A methionine sits in a loop of the target, a Nudix hydrolase domain-containing protein, where the helices and long loop of an 82-residue minibinder gather around it. All structures and binding verdicts here are computed, not measured.

Target: MKKVNVTYALLYDKTNEKILMVKNKGMNGSYYTLPGGAVKLGETLEEAVIREVKEETGLHITVNGICYISEAFFEERGHHAIFFNFLGEIIGGETNISRPKEIEEITWMELHRAAPHLRIPEHLLNIVQSKETVPYFFNGTIAHQSS

Starting binder: GKYTAEEVFNLYMALQMLDELYKILKDADDEDYSDYLSDKGVVRDPEEDKKKIDAMSDEELKAYGDELEAKKDALNALIAAQ

The predicted pose of the binder on its target:
Amino acid sequence: MKKVNVTYALLYDKTNEKILMVKNKGMNGSYYTLPGGAVKLGETLEEAVIREVKEETGLHITVNGICYISEAFFEERGHHAIFFNFLGEIIGGETNISRPKEIEEITWMELHRAAPHLRIPEHLLNIVQSKETVPYFFNGTIAHQSS
Amino acid sequence: GKYTAEEVFNLYMALQMLDELYKILKDADDEDYSDYLSDKGVVRDPEEDKKKIDAMSDEELKAYGDELEAKKDALNALIAAQ
């Protein structure tokens, strides 16, 4: 199977109990996801999620660890997707649809309404609401030796 | 053949995951895929659509399940053309 690493950002406004959602244009209708996307060659997971959030929403974020990891097998074409869901914090920027051909809307959605769109099991909602994480860290690059 | 409401809802959600996978693969390659995107204004709402699916007759479940399988097959064919 071909492995595909995917990153998403949970940008949760605890005061208003809302999470940032992206309404994607799809082949079979529009659908909501968290902001994020594929990890590109040469990127860390952290670099990918920060880049994707900026490209999709105009927002600048930091990440504070992994809230949850999910995975799926797409057996027909043989893909194995691993989704890394980071807890993020907005540190700047203004909401802007930077890819209007692909993204129809950016909206703050109540968490209980977002969960069905995200296929989040009900028991994981408490983890999101509590902003619980496991640590993420980048362990560095092993450099090519100069001679 | 035939589907329960739960099976049709699972197909419905699986189709969303396939739409998501297609976007992920195209974005990973920096490819423009906007020509394949629907302009029909259909908005998928799993909560509302689950209510509609739960209210379907056996004949409606079969018809909708067959439709979802056909959309899944078409999307998988596009992924394979990559």

Step 1. A quick pass on Lys23Arg + Asp29Asn predicts better binding. On the binder's first helix, Arg23 keeps lysine's contacts with target Asn24 and Glu56 and adds a hydrogen bond to the target's Gly36 backbone. Position 29 has no steady contact either way, so arginine's branched donor group is the likelier cause. Both substitutions carry forward.

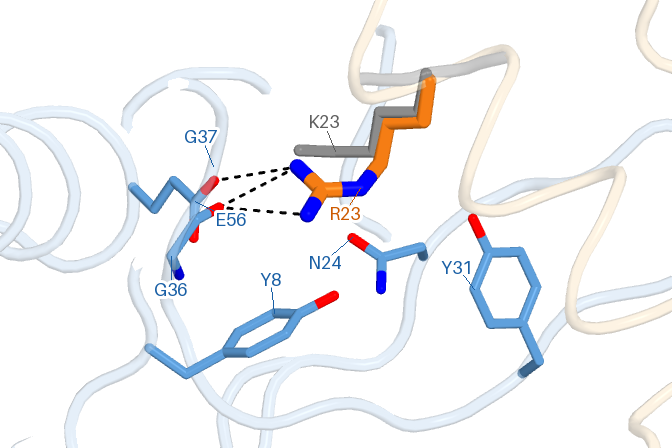
Lys23Arg near target Asn24, Gly36 and Glu56, with the old side chain gray, the new orange and target residues blue. Throughout, dashed lines are the polar contacts of just the one model drawn; the text counts only contacts that most of the models share.

Step 2. The Asp27Arg + Pro46Ala variant looks like a far worse predicted binder than the running best. Arg27 gains salt bridges to target Glu52, Glu56 and Glu102, but gives up aspartate's bond to the Ala38 backbone and turns an attraction to Arg99 into a like-charge pairing. On the binder's second helix, Ala46 loses proline's packing against target Pro116 and His117. Either change could be responsible.

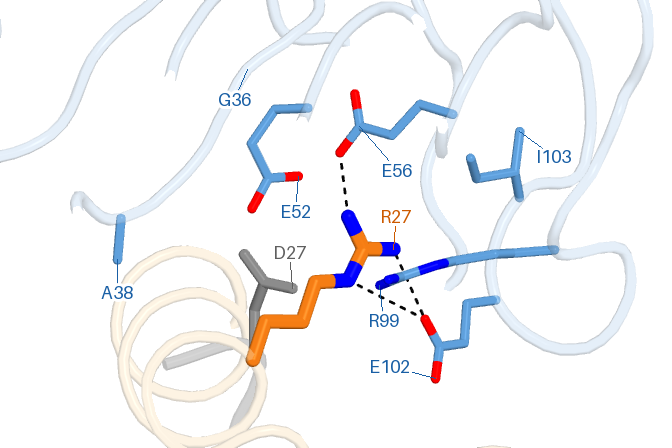
Asp27Arg among target Ala38, Glu52, Glu56, Arg99 and Glu102.

Step 3. With Glu20Pro + Glu31Leu, the binder is predicted to hold the target much more loosely. Glu20's hydrogen bonds to target Tyr8 and Tyr31 disappear, and proline, lacking a backbone NH, may also disturb the first helix. Binder position 31, in the loop, had little contact to lose.

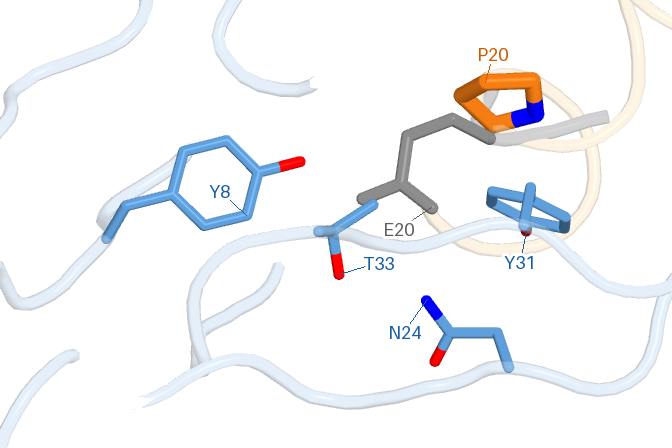
Glu20Pro beside target Tyr8 and Tyr31.

Step 4. With Met13Phe + Arg44Ala in place, the modelled binder underperforms the running best. Phe13 leans on target Arg119 as methionine did. In the binder's loop, Ala44 still touches target Tyr31 but loses the backbone pairing with Ser30, perhaps because a shorter side chain steadies the loop less.

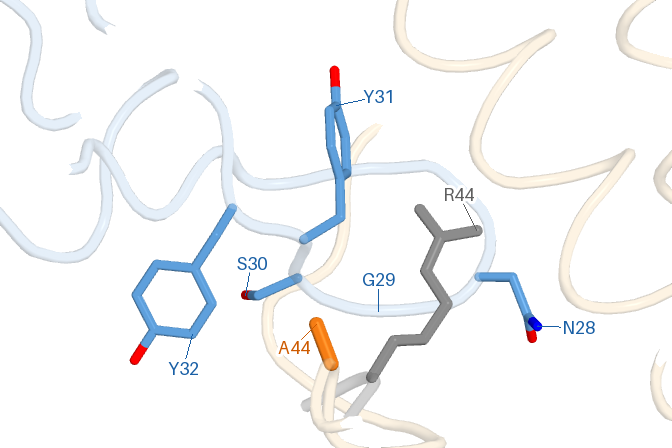
Arg44Ala beside target Ser30 and Tyr31.

Step 5. Leu18Ser + Ala80Gly appears to disfavor predicted binding. Leu18 rests against target Phe74, which the small serine hardly reaches. On the binder's third helix, position 80 only grazes target Arg77 either way. Lost cover over the aromatic ring is a plausible cause, though glycine may also loosen its helix.

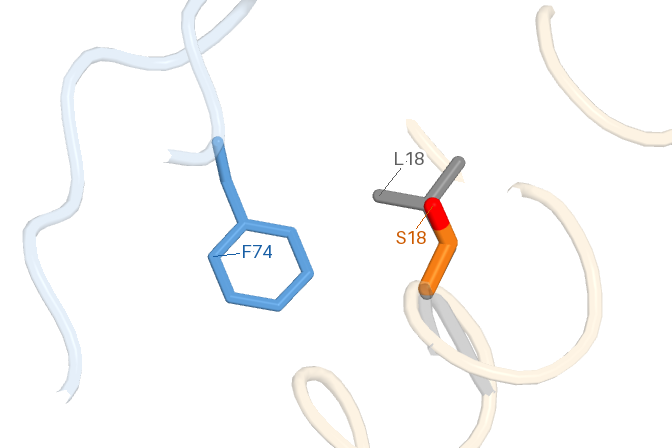
Leu18Ser facing target Phe74.

Step 6. Relative to the running best, Leu18Gln + Asp32Asn leaves the computed association about unchanged, and is set aside. Glutamine still packs against target Phe74, suggesting that reach matters more here than strict hydrophobicity. Binder Asn32 sheds both an attraction to target Lys101 and a repulsion from Glu102, which may cancel.

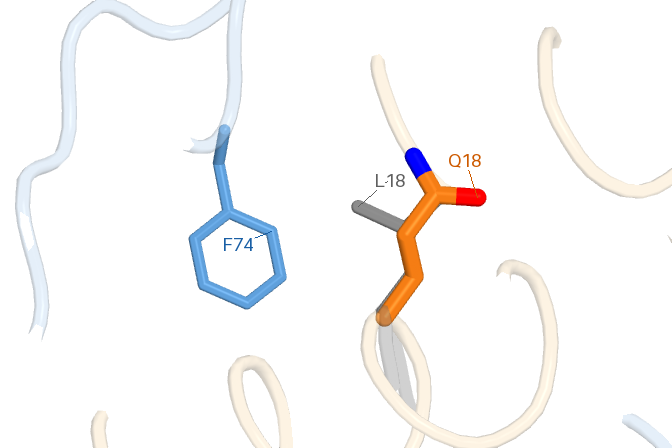
Leu18Gln facing target Phe74.

Step 7. A quick pass on Ser38Val + Leu75Arg predicts poorer binding. Val38, in the binder's loop, firms up light contacts into a backbone bond with target Gly26 and packing on Met27. Arg75 still meets that methionine, but puts a charge where leucine was a natural hydrophobic partner. This, or binder Gln16 slipping off target Tyr31 and His117, may outweigh the gain.

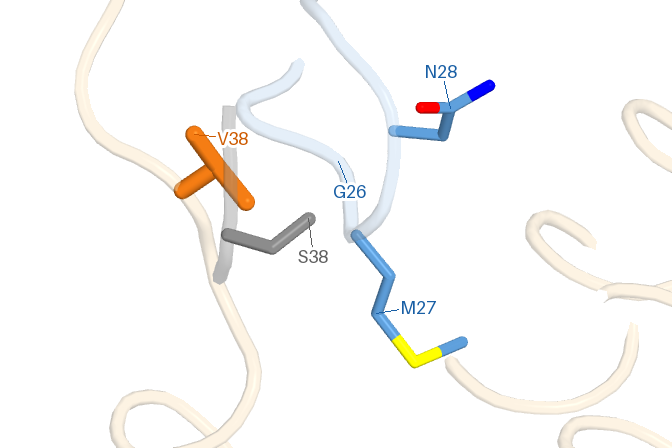
Ser38Val beside target Gly26 and Met27.

Step 8. The Arg23Tyr + Val43Asn variant looks like a worse binder in the prediction. Tyr23 hydrogen-bonds to target Arg99 and Glu102, abandoning Gly36 and the Glu56 salt bridge. Binder Asn43 trades packing on target Lys23 for hydrogen bonds to it and Ser30. The new bonds seem not to repay what is lost.

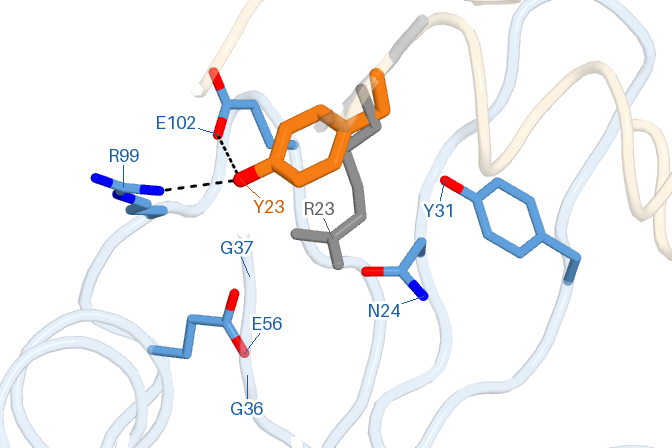
Arg23Tyr among target Gly36, Glu56, Arg99 and Glu102.

Step 9. With Tyr33Ile + Arg44Ala, the expected grip on the target is looser. Binder Ile33 keeps the packing on target Glu102 and adds a backbone hydrogen bond to it. Ala44 this time retains the pairing with target Ser30 but leaves Tyr31. Both Ala44 variants fall behind, which hints that the long side chain matters, though neither isolates it.

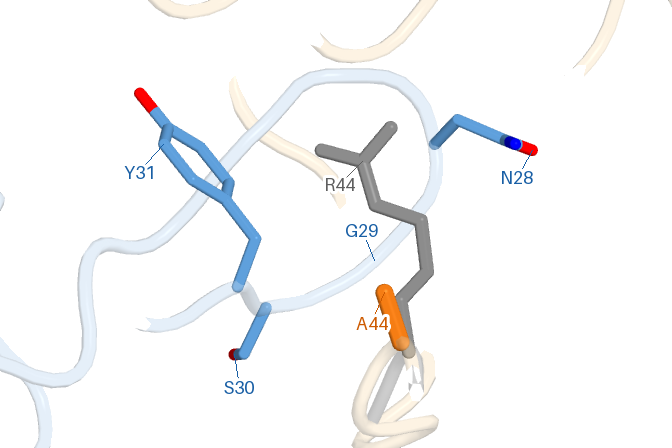
Arg44Ala near target Gly29, Ser30 and Tyr31.

Step 10. With Leu21Asn + Arg23Gln in place, the modelled binder falls far short of the running best. Binder Asn21 keeps target Phe74 but loses His79, bringing a polar group into an aromatic patch. Gln23 bonds to target Tyr31 instead of Gly36 and cannot form the Glu56 salt bridge. As with tyrosine, removing this positive charge accompanies a decline.

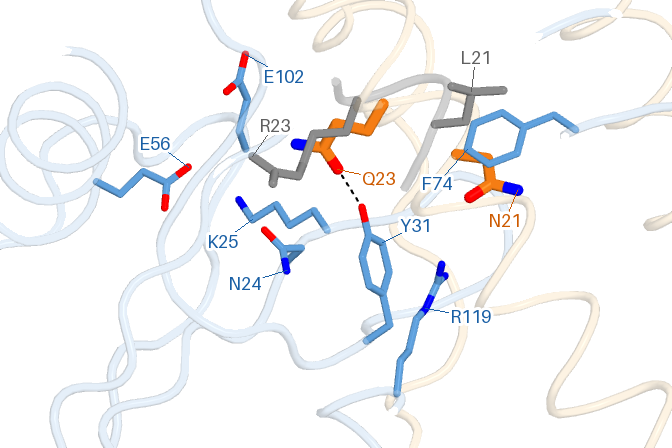
Arg23Gln and Leu21Asn with target Tyr31, Glu56 and Phe74.

Step 11. Leu21Phe + Tyr33Met appears roughly neutral for predicted binding, and is not kept. The larger Phe21 holds target Phe74 and His79 and also reaches Val4 and Ala81, while binder Met33 packs on target Glu102 as tyrosine did. The patch evidently has room for a ring, with no net benefit in this pair.

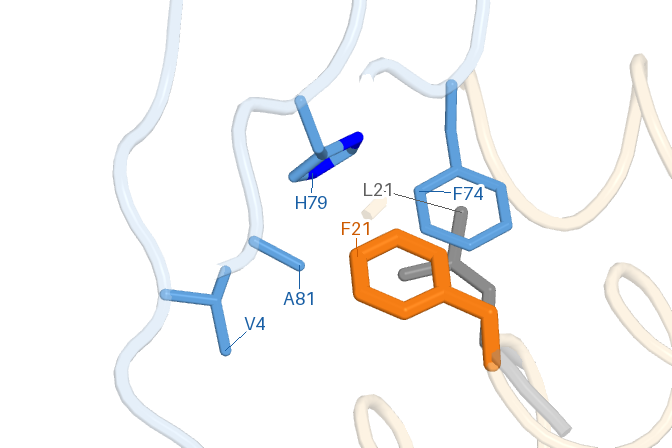
Leu21Phe among target Val4, Phe74, His79 and Ala81.

Step 12. Relative to the running best, Met13Leu + Glu47Ala strengthens the computed association, and both carry forward. Leu13 still lies against target Arg119, Ala47 touches Pro116 more lightly than glutamate did, and binder Arg44 gains a bond to the target's Asn28 backbone. These small shifts do not clearly explain the gain.

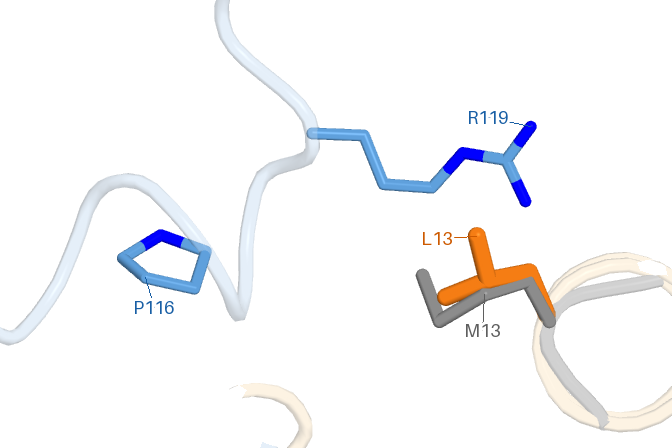
Met13Leu near target Pro116 and Arg119.

Step 13. A quick pass on Glu20Gly + Ala80Gln predicts weaker binding. Binder Gln80 meets target Arg77 as alanine did, but Gly20 forfeits the hydrogen bonds to target Tyr8 and Tyr31. Glycine and proline both remove the acceptor and both suit helices poorly, so either effect could contribute.

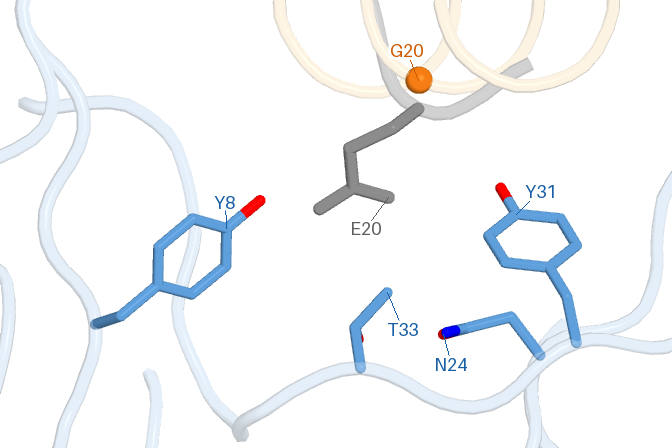
Glu20Gly beside target Tyr8 and Tyr31.

Step 14. The Leu13Glu + Asp19Glu variant looks like a better predicted binder and becomes the running best. Glu19 keeps aspartate's bond to the target's Met27 backbone and engages Asn28, while leaving Gly26 and Tyr31. Its extra methylene may suit the distance to this loop. Glu13 packs on target Arg119, a favorable charge match, although no salt bridge appears.

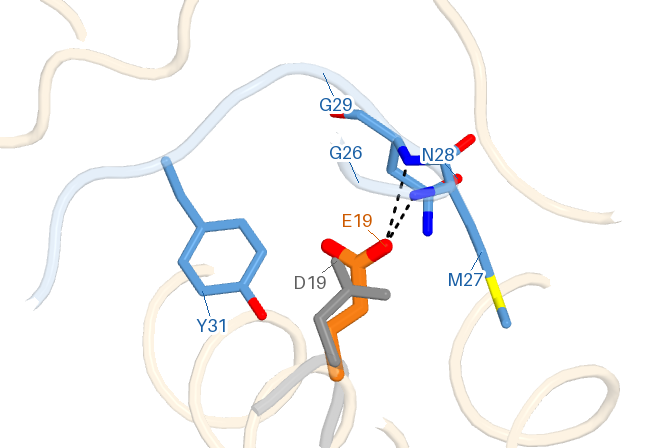
Asp19Glu along target Gly26, Met27, Asn28 and Tyr31.

Step 15. With Asp30Trp + Arg44His, predicted binding is far weaker. The variant settles into no reliable pose, so its contacts cannot be read. Previously, binder Asp30 formed a salt bridge with target Lys40, and Arg44 lay on Gly29 and paired with the Ser30 backbone. Replacing both loop charges with rings may upset these anchors.

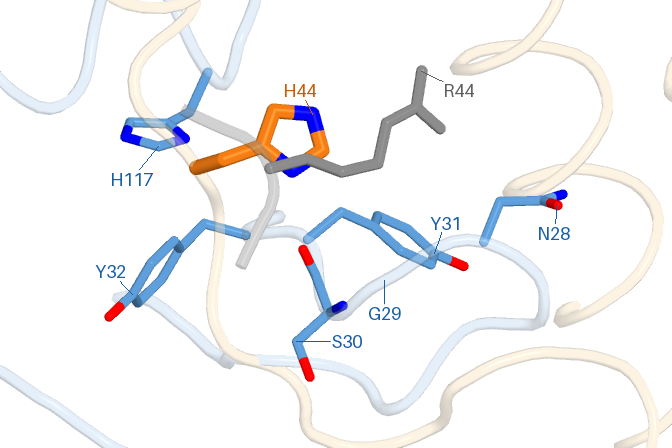
Arg44His laid onto the earlier design's pose, near target Gly29 and Ser30.

Step 16. With Gln16Ile + Lys40Asn in place, the modelled binder outperforms the running best, and both are kept. Ile16 gives up the hydrogen bond to the target's His117 backbone but stays against Tyr31, whose ring plausibly suits a hydrocarbon partner. Binder Asn40 brushes target Asn28 and Gly29, where lysine had no steady contact. The two effects are not separated.

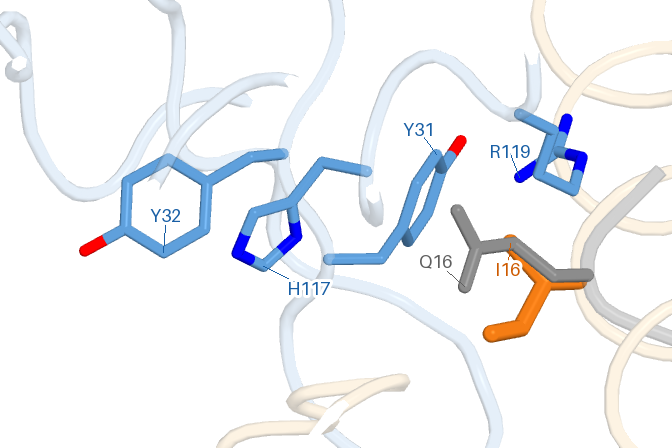
Gln16Ile near target Tyr31 and His117.

This last design is the best overall, predicted to bind far better than the start, with a confidently modelled interface. It carries Met13Glu + Gln16Ile + Asp19Glu + Lys23Arg + Asp29Asn + Lys40Asn + Glu47Ala.

Final binder: GKYTAEEVFNLYEALIMLEELYRILKDANDEDYSDYLSDNGVVRDPAEDKKKIDAMSDEELKAYGDELEAKKDALNALIAAQ

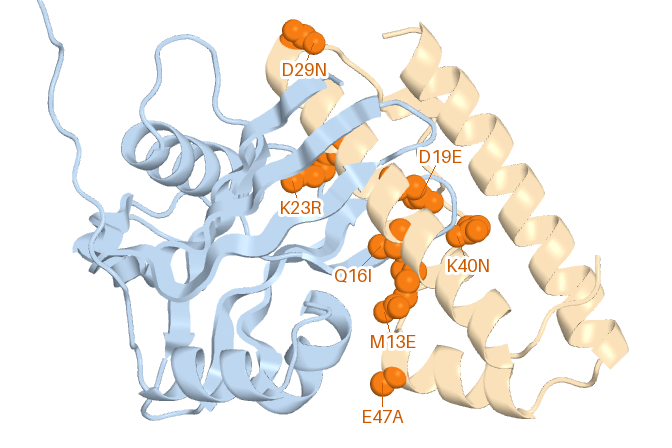
The final complex, with the target pale blue, the binder pale orange and side chains that differ from the start as orange spheres.

Because substitutions come in pairs, the preferences are inferred. On the binder's first helix, the predictions favor Arg23 for target Glu56 and Gly36, Glu20 for Tyr8 and Tyr31, and Glu19 for the Met27–Asn28 loop. They favor hydrophobic side chains at binder positions 16, against target Tyr31, and 21, against Phe74 and His79, with enough length at 18 to reach Phe74.

Elsewhere they favor keeping binder Asp27 and Asp30 opposite target Arg99 and Lys40, Leu75 on Met27, Pro46 on Pro116 and His117, and Arg44 where the binder's loop pairs with the target's Ser30 backbone. They argue against proline or glycine at binder position 20, a neutral residue at 23, and small or short polar side chains facing target Phe74. Added contacts alone do not ensure a better prediction, particularly when an existing anchor is given up.